# Mutating a minibinder against a bacterial DUF6883 protein

The target was a bacterial DUF6883 domain-containing protein, possibly a single domain of it. Its site combined a strand surface bearing aromatic and aliphatic side chains, a charged helical segment and several loops.

Target sequence: MKRLPHLESAVIDARKITDYLLSPVHPYGRAKAQFFNRFGFALSAWEVLQEALQRHAQGGKVVKVEKTAFGTKYVIEGPLPTPDGRDPTLCAVWFLAKDKRAPHFVTAYPIRER

Starting 90-residue minibinder: QITPEEFIRQMKDYLEEVVSGFDEELIKQMAKEFRRFAARNPELTQEFARILRRNIRAARRFLKEYIKKHPGSSAVEALKELDELLKIVQ

Here is the predicted structure of the unmutated complex.
């Protein structure tokens, strides 16, 4: 099974959670916040989503590895552990820069809307 | 080695993904590579520029407000890199 390289050192910037994915005001994040809120994630407990995304990366399947002009893009698909237990399938994008050892979380989106 | 068309495809894909404003290293790499590309491919640069400007301006506006509330944040570096991308597509 393909895995994200250096998964144990993978980085999820807290600002990606608090000021993007769970932000009610970020211009590109608020629709994502509505999605995550529906499954029980909340800004008041933002660490729960950070942990869920780490577990998603551990348990999910790398479905795309693309070497690009900017570094290597990894796409992971798998169930997201959610507070309400519905565990929808999530697609997460990770990036490994050419001169870095740990991949960095970029964004996530649902694979299916219903 | 990638074609100019494949480079544009990769840039378009990443544009939809870096809109958080918190991907300083990725944005820096995008700006570096896009500078090279723009010098060699002015026509395709114009085709791409509109998408980049739109996405960057929205994220840039958000980051300015964020920095007011969080002085000294590393988000200042993300704002700088977004400004560099805007200069390339002017």
């Amino acid at each position: 099974m393909k895995r994200l390289p250096h998964l144990e050192s993978a980085v999820i910037d807290a600002r990606k959670i608090t000021d993007y994915l769970l932000s009610p005001v970020h211009p590109y994040g608020r629709a994502k916040a509505q999605f995550f809120n529906r499954f029980g994630f909340a800004l008041s407990a933002w660490e729960v989503l950070q942990e869920a995304l780490q577990r998603h990366a551990q348990g999910g399947k790398v479905v795309k590895v693309e070497k690009t002009a900017f570094g290597t893009k990894y796409v992971i698909e798998g169930p997201l552990p959610t507070p309400d237990g519905r565990d929808p399938t999530l697609c997460a994008v990770w990036f490994l820069a050419k001169d870095k050892r740990a991949p960095h979380f970029v964004t996530a989106y649902p694979i299916r809307e219903r | 080695q990638i074609t100019p068309e494949e480079f544009i495809r990769q840039m378009k894909d990443y544009l939809e993904e870096v809109v958080s404003g918190f991907d300083e290293e990725l944005i820096k790499q995008m700006a570096k590579e896009f500078r090279r590309f723009a010098a060699r491919n002015p026509e395709l640069t114009q085709e791409f520029a509109r998408i980049l400007r739109r996405n960057i301006r929205a994220a840039r506006r958000f980051l300015k407000e964020y920095i007011k509330k969080h002085p000294g944040s590393s988000a200042v570096e993300a704002l700088k890199e977004l400004d560099e991308l805007l200069k390339i597509v002017q």

At the start, binder helices 1 and 2 surrounded target Phe70 and reached target Phe95, while helix 3 met the target's loop at His26 to Tyr28. All structures and outcomes were computed rather than measured, with each effect judged by comparing predicted interfaces. Every round mutated the best design so far.

## Round 1: aspartate 23 to asparagine, serine 73 to arginine

In the binder's loops, Asp23 formed a salt bridge with target Lys16, and Ser73 grazed target Arg15. The double mutant ranked far lower and could not be placed confidently. Removing an acid and adding a base may both have suited this positive patch poorly.

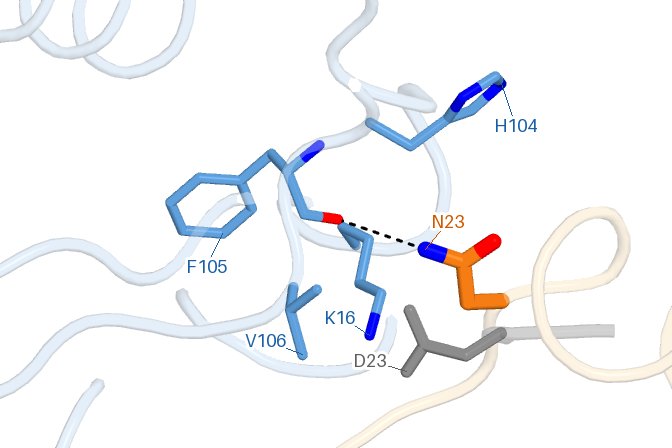
Aspartate 23 to asparagine near target Lys16 and His104, with the old side chain gray, the new one orange and target residues blue. In every panel, a dashed line is a polar contact in that particular model; some don't hold up in repeat predictions, and the text doesn't count them.

## Round 2: glutamate 17 to threonine

Glu17, in binder helix 1, paired with target Lys73 and lay against target Val93 and Thr107. The mutation was expected to reduce affinity. The binder shifted and threonine only brushed target Val106, probably lacking glutamate's reach and charge.

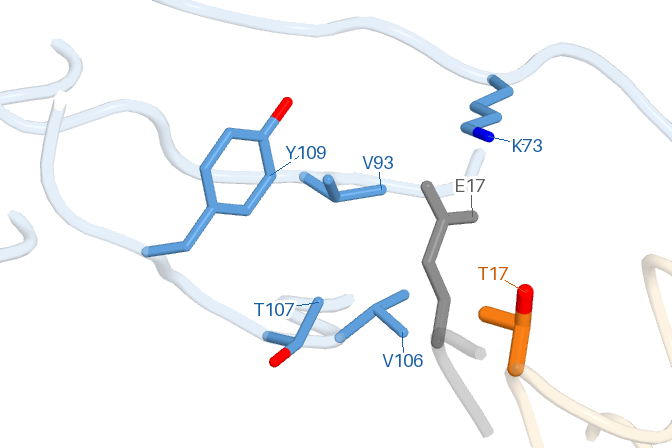
Glutamate 17 to threonine, with target Lys73, Val93, Val106 and Thr107.

## Round 3: phenylalanine 62 to histidine

From binder helix 3, Phe62 rested on target Asp19, His26 and Pro27. By the model, the mutant was much less likely to bind. Histidine made no lasting contact, suggesting that a smaller, polar ring fitted this surface badly.

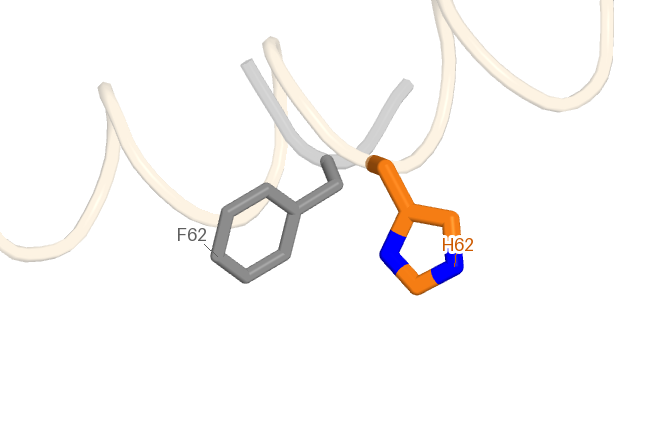
Phenylalanine 62 to histidine, with the old binder overlaid on the new pose and no target residue near enough to draw.

## Round 4: phenylalanine 62 to leucine

Here the same ring, beside target His26 and Pro27, gave way to an aliphatic side chain. The design ranked far lower. Leucine did touch target Pro27 and Tyr28, so hydrophobic contact alone was apparently insufficient without phenylalanine's broad, flat face.

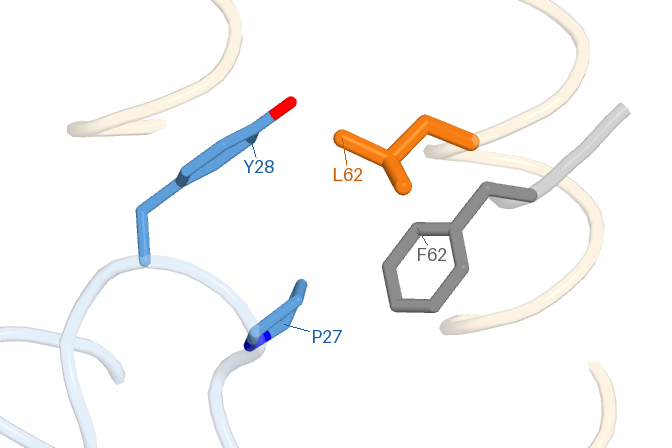
Phenylalanine 62 to leucine near target Pro27 and Tyr28, with the old binder overlaid on the new pose.

## Round 5: glutamate 25 to leucine, serine 73 to threonine

Glu25, in binder helix 2, sat near the like-charged target Asp99, while binder Ser73 skimmed target Arg15. Together the mutations were expected to enhance affinity, and both were carried forward. Leucine settled against target His104, threonine met target Asp19, and binder Asp23 gained a hydrogen bond to that histidine. Trading repulsion for packing plausibly helped, though neither mutation was tested alone.

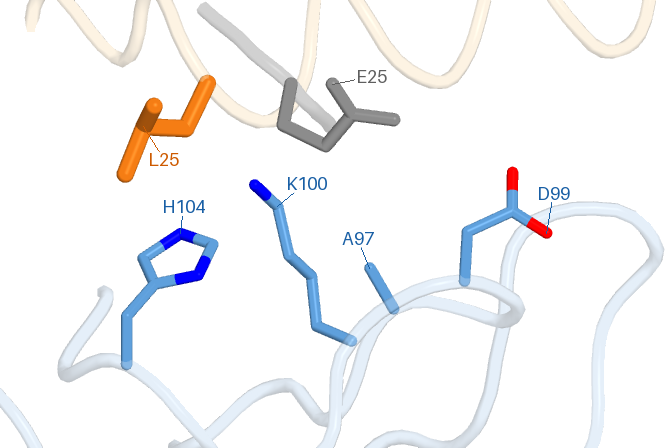
Glutamate 25 to leucine, with target Asp99 and His104.

## Round 6: tyrosine 14 to threonine, lysine 32 to valine

Binder Tyr14, in helix 1, covered target Thr68, Phe70 and Phe95, and binder Lys32, in helix 2, paired with target Asp99. The ranking was essentially unchanged, and the pair was not kept. Threonine retained only target Phe70, and valine had no stable partner. The contacts did not explain why these losses were tolerated.

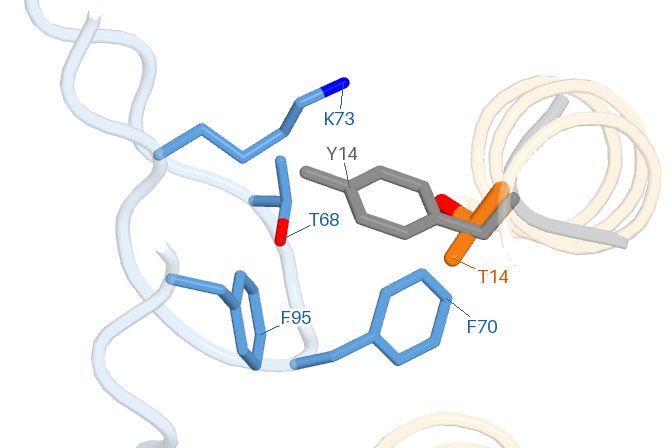
Tyrosine 14 to threonine, with target Thr68, Phe70 and Phe95.

## Round 7: arginine 36 to tryptophan, glutamate 77 to alanine

Binder Arg36, in helix 2, just reached target Lys98, and binder Glu77, in helix 4, formed a salt bridge with target Arg15. This pair ranked lower. Tryptophan found no consistent contact and alanine only grazed the target arginine. The lost bridge may have mattered, but either mutation could have been responsible.

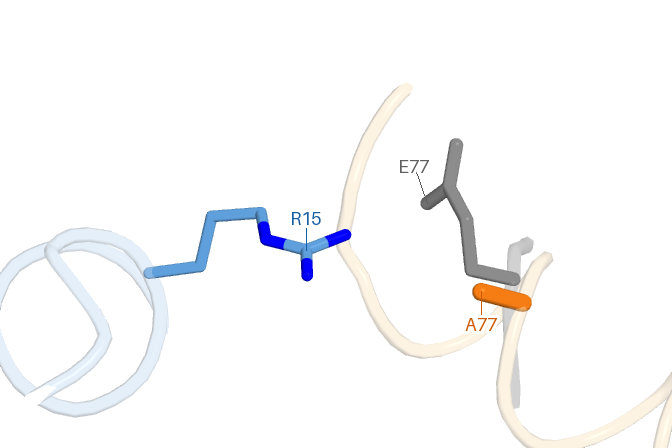
Glutamate 77 to alanine beside target Arg15.

## Round 8: phenylalanine 22 to valine

Phe22, in the loop after binder helix 1, leaned on target His26. The model made binding much less likely and gave no reliable placement. A small, branched side chain probably could not replace the aromatic packing.

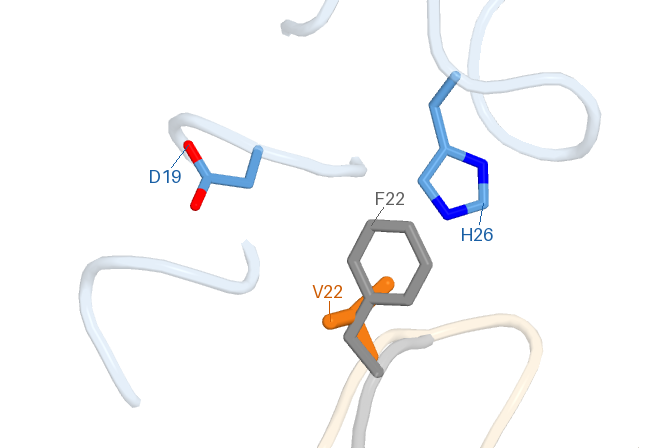
Phenylalanine 22 to valine, with target Asp19 and His26.

## Round 9: isoleucine 2 to valine

Near the binder's N terminus, Ile2 made only glancing contact with target Ala69. The mutant ranked higher and became the best design so far. Valine's contact was equally faint and did not explain the gain. Binder Tyr14 acquired a hydrogen bond to target Glu66, so the effect may have been indirect.

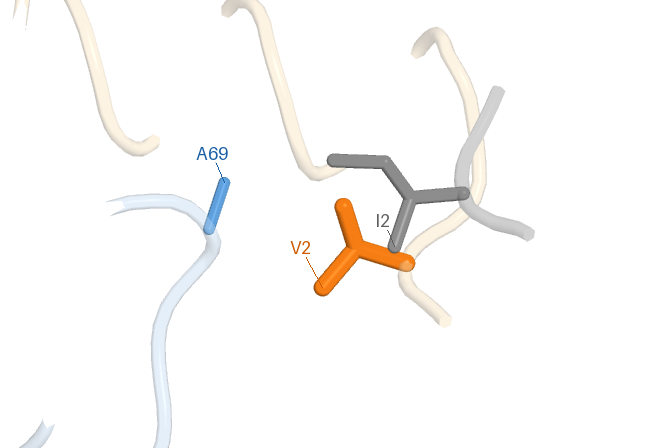
Isoleucine 2 to valine beside target Ala69.

## Round 10: methionine 30 to leucine

Met30, in binder helix 2, pressed against target Phe70. Reduced affinity was predicted for the mutant. Leucine still met the ring, but binder Tyr14 lost its contacts with target Glu66 and Thr68. Flexible, unbranched methionine may have accommodated the ring better.

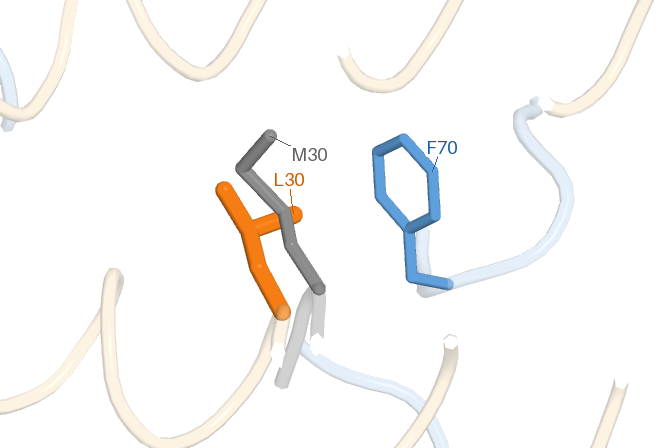
Methionine 30 to leucine beside target Phe70.

## Round 11: methionine 11 to phenylalanine

Met11 touched target Phe70 from binder helix 1. Its replacement ranked far lower. The two rings made contact, but the hydrogen bonds to target Glu66 and Lys16 from binder Tyr14 and Gly21 disappeared, perhaps because the rigid bulk displaced the helix.

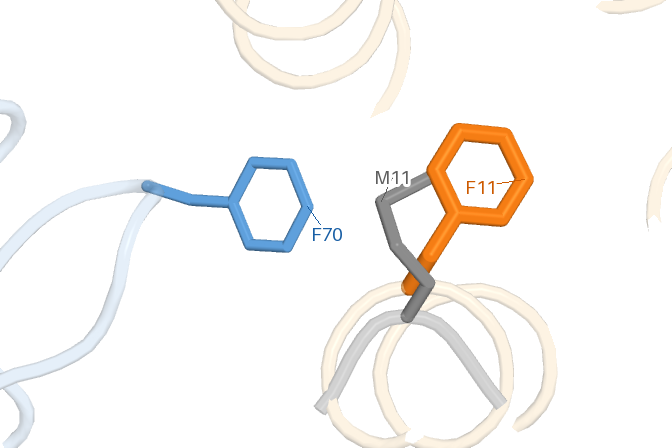
Methionine 11 to phenylalanine beside target Phe70.

## Round 12: glutamate 17 to valine, leucine 26 to phenylalanine

Binder Glu17 now lay on target Val106, and binder Leu26, in helix 2, on target Phe95. The pair was expected to reduce affinity sharply. Both contacts survived and the new ring added target His104, yet binder Tyr14 and Gly21 lost their hydrogen bonds. Extra hydrophobic surface apparently did not compensate, though the two effects could not be separated.

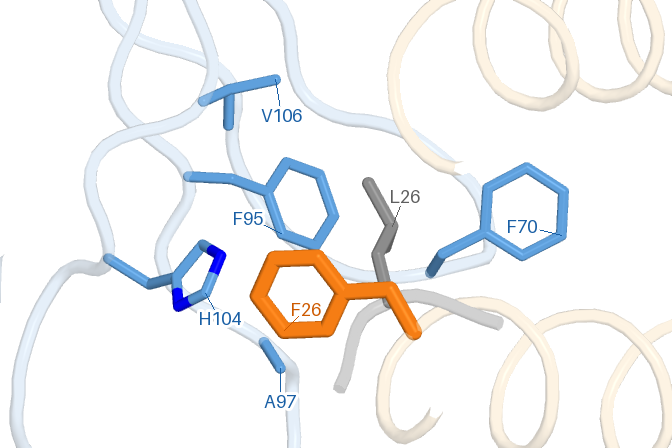
Leucine 26 to phenylalanine, with target Phe95 and His104.

## Round 13: glutamate 17 to glutamine

This mutation kept the length of the binder side chain against target Val106 while removing its charge. Binding became far less likely, by the model. No dependable pose emerged, suggesting that the charge mattered, possibly because target Lys73 was nearby.

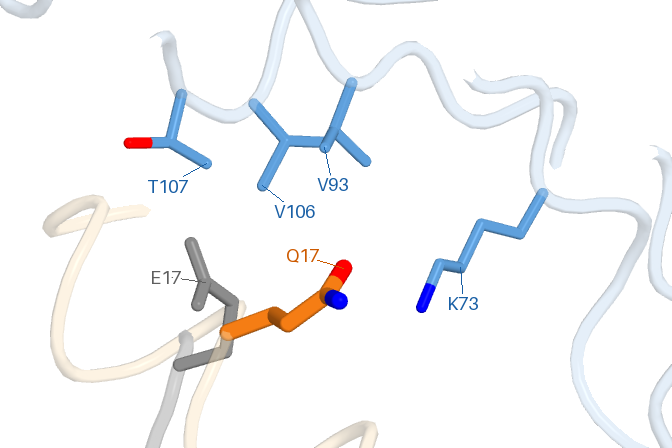
Glutamate 17 to glutamine, with target Lys73 and Val106.

## Round 14: tyrosine 14 to leucine, phenylalanine 22 to lysine

Binder Tyr14 hydrogen-bonded to target Glu66 and touched target Thr68, Phe70 and Lys73, while binder Phe22 lay against target Asp19 and His26. The design ranked far lower, and its placement was uncertain. Given round 8, losing the ring at position 22 might have sufficed, although both mutations could have contributed.

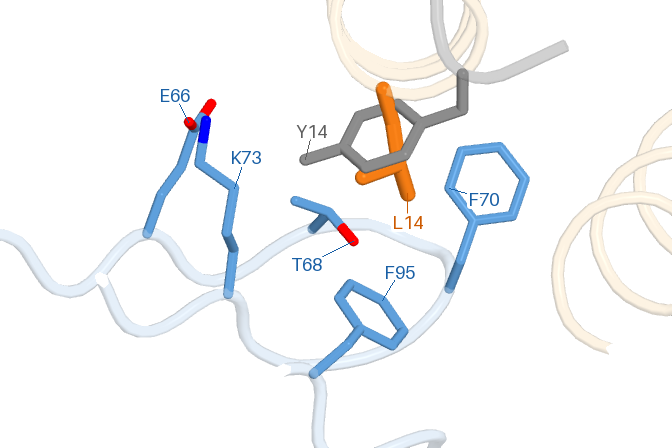
Tyrosine 14 to leucine, with target Glu66, Thr68, Phe70 and Lys73.

## Round 15: phenylalanine 7 to tyrosine

Phe7, in binder helix 1, sat on target Ala69. Adding a hydroxyl was expected to reduce affinity greatly. Tyrosine kept that contact, but binder Gln10 lost target Phe70 and binder Tyr14 lost target Glu66 and Thr68. The polar group may have altered how the helix was seated.

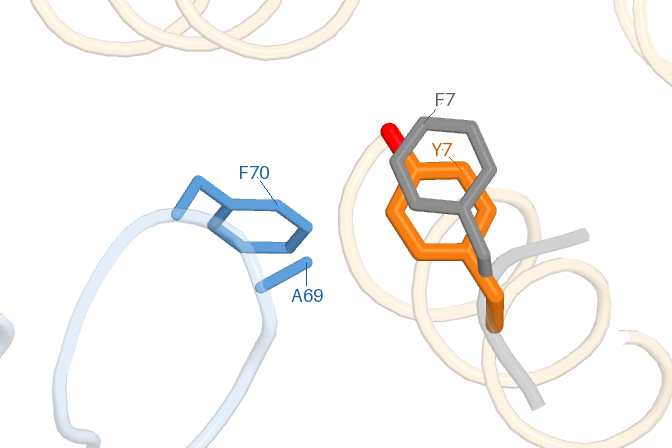
Phenylalanine 7 to tyrosine, with target Ala69 and Phe70.

## Round 16: glutamate 33 to aspartate

Glu33, in binder helix 2, lay along target Ala69 and Phe70 and formed a salt bridge with target Lys98, close to target Asp99. The shorter acid ranked far lower, with no trustworthy pose. Glutamate's extra methylene probably allowed packing and charge pairing at once.

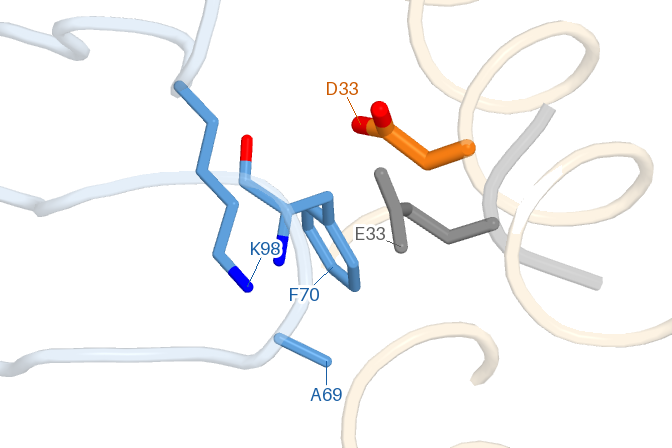
Glutamate 33 to aspartate, with target Ala69, Phe70 and Lys98.

## Round 17: lysine 32 to glycine

Binder Lys32 formed a salt bridge with target Asp99. With glycine, the design was much less likely to bind, by the model. The bridge vanished, but it had also gone in round 6 without a net penalty, so glycine's tendency to loosen helices may have contributed.

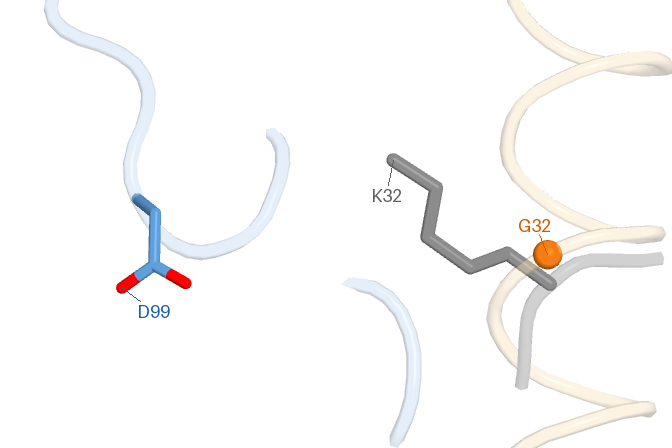
Lysine 32 to glycine beside target Asp99.

## Round 18: lysine 32 to tyrosine

An aromatic ring replaced the same partner of target Asp99. A large drop in affinity was predicted. Tyrosine held no steady contact, binder Gln29 lost its hydrogen bond to that aspartate, and binder Leu25 left target His104. Since valine had been tolerated in round 6, the bulkier ring may have disturbed its neighbours.

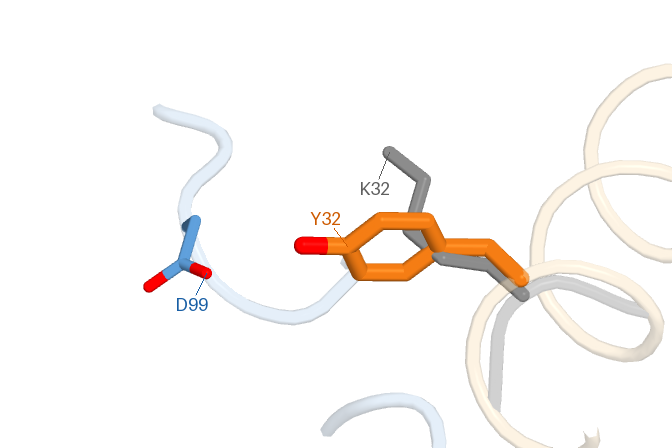
Lysine 32 to tyrosine beside target Asp99.

## Round 19: glutamate 17 to aspartate

This mutation shortened the binder side chain against target Val106 while preserving its charge. It ranked lower. Aspartate scarcely reached target Val106 and Thr107, suggesting that length mattered as well as charge.

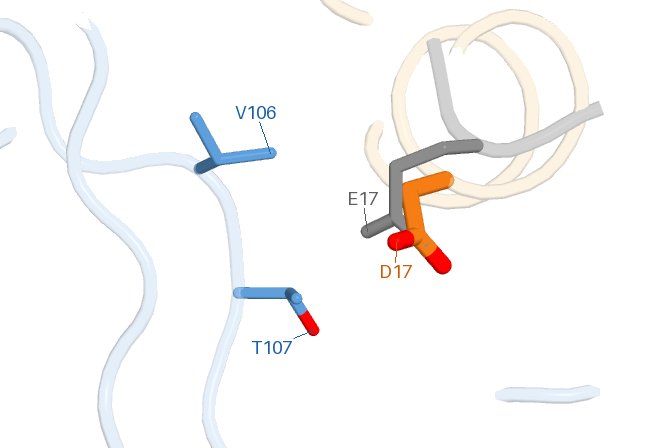
Glutamate 17 to aspartate, with target Val106 and Thr107.

## Final design: isoleucine 2 to valine, glutamate 25 to leucine, serine 73 to threonine

The best design overall combined the mutations from rounds 5 and 9. It ranked far higher than the start, and its interface was predicted with confidence.

Final sequence: QVTPEEFIRQMKDYLEEVVSGFDELLIKQMAKEFRRFAARNPELTQEFARILRRNIRAARRFLKEYIKKHPGTSAVEALKELDELLKIVQ

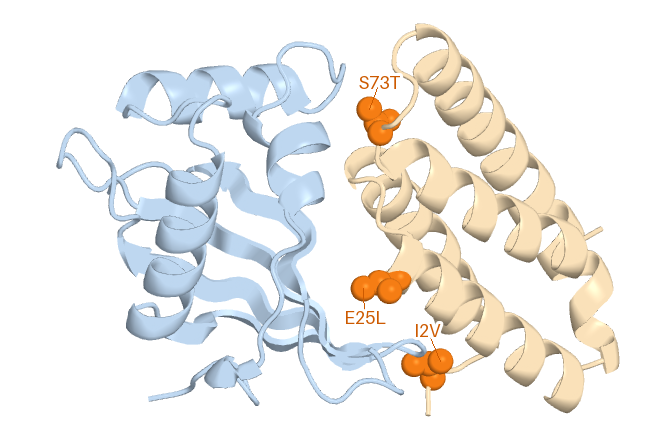
The final complex, with the target pale blue, the binder pale orange and the mutated side chains as orange spheres.

The predictions favored a close fit around target Ala69 and Phe70, supplied by phenylalanine at binder position 7, flexible methionines at 11 and 30, and glutamate at 33. They also favored phenylalanines at 22 and 62 against the target's His26 to Tyr28 loop, and glutamate at 17 over every alternative tried. Leucine 25 and threonine 73 were preferred as a pair, and valine at 2 for unclear reasons. Binder Asp23 and Glu77 complemented target Lys16 and Arg15, though support for each came only from double mutations.

The changes to avoid, by the model, were shortening or neutralizing the contacting glutamates at 17 and 33, replacing the interface phenylalanines with smaller or more polar residues, exchanging the methionines for branched or aromatic ones, and putting glycine or tyrosine at 32.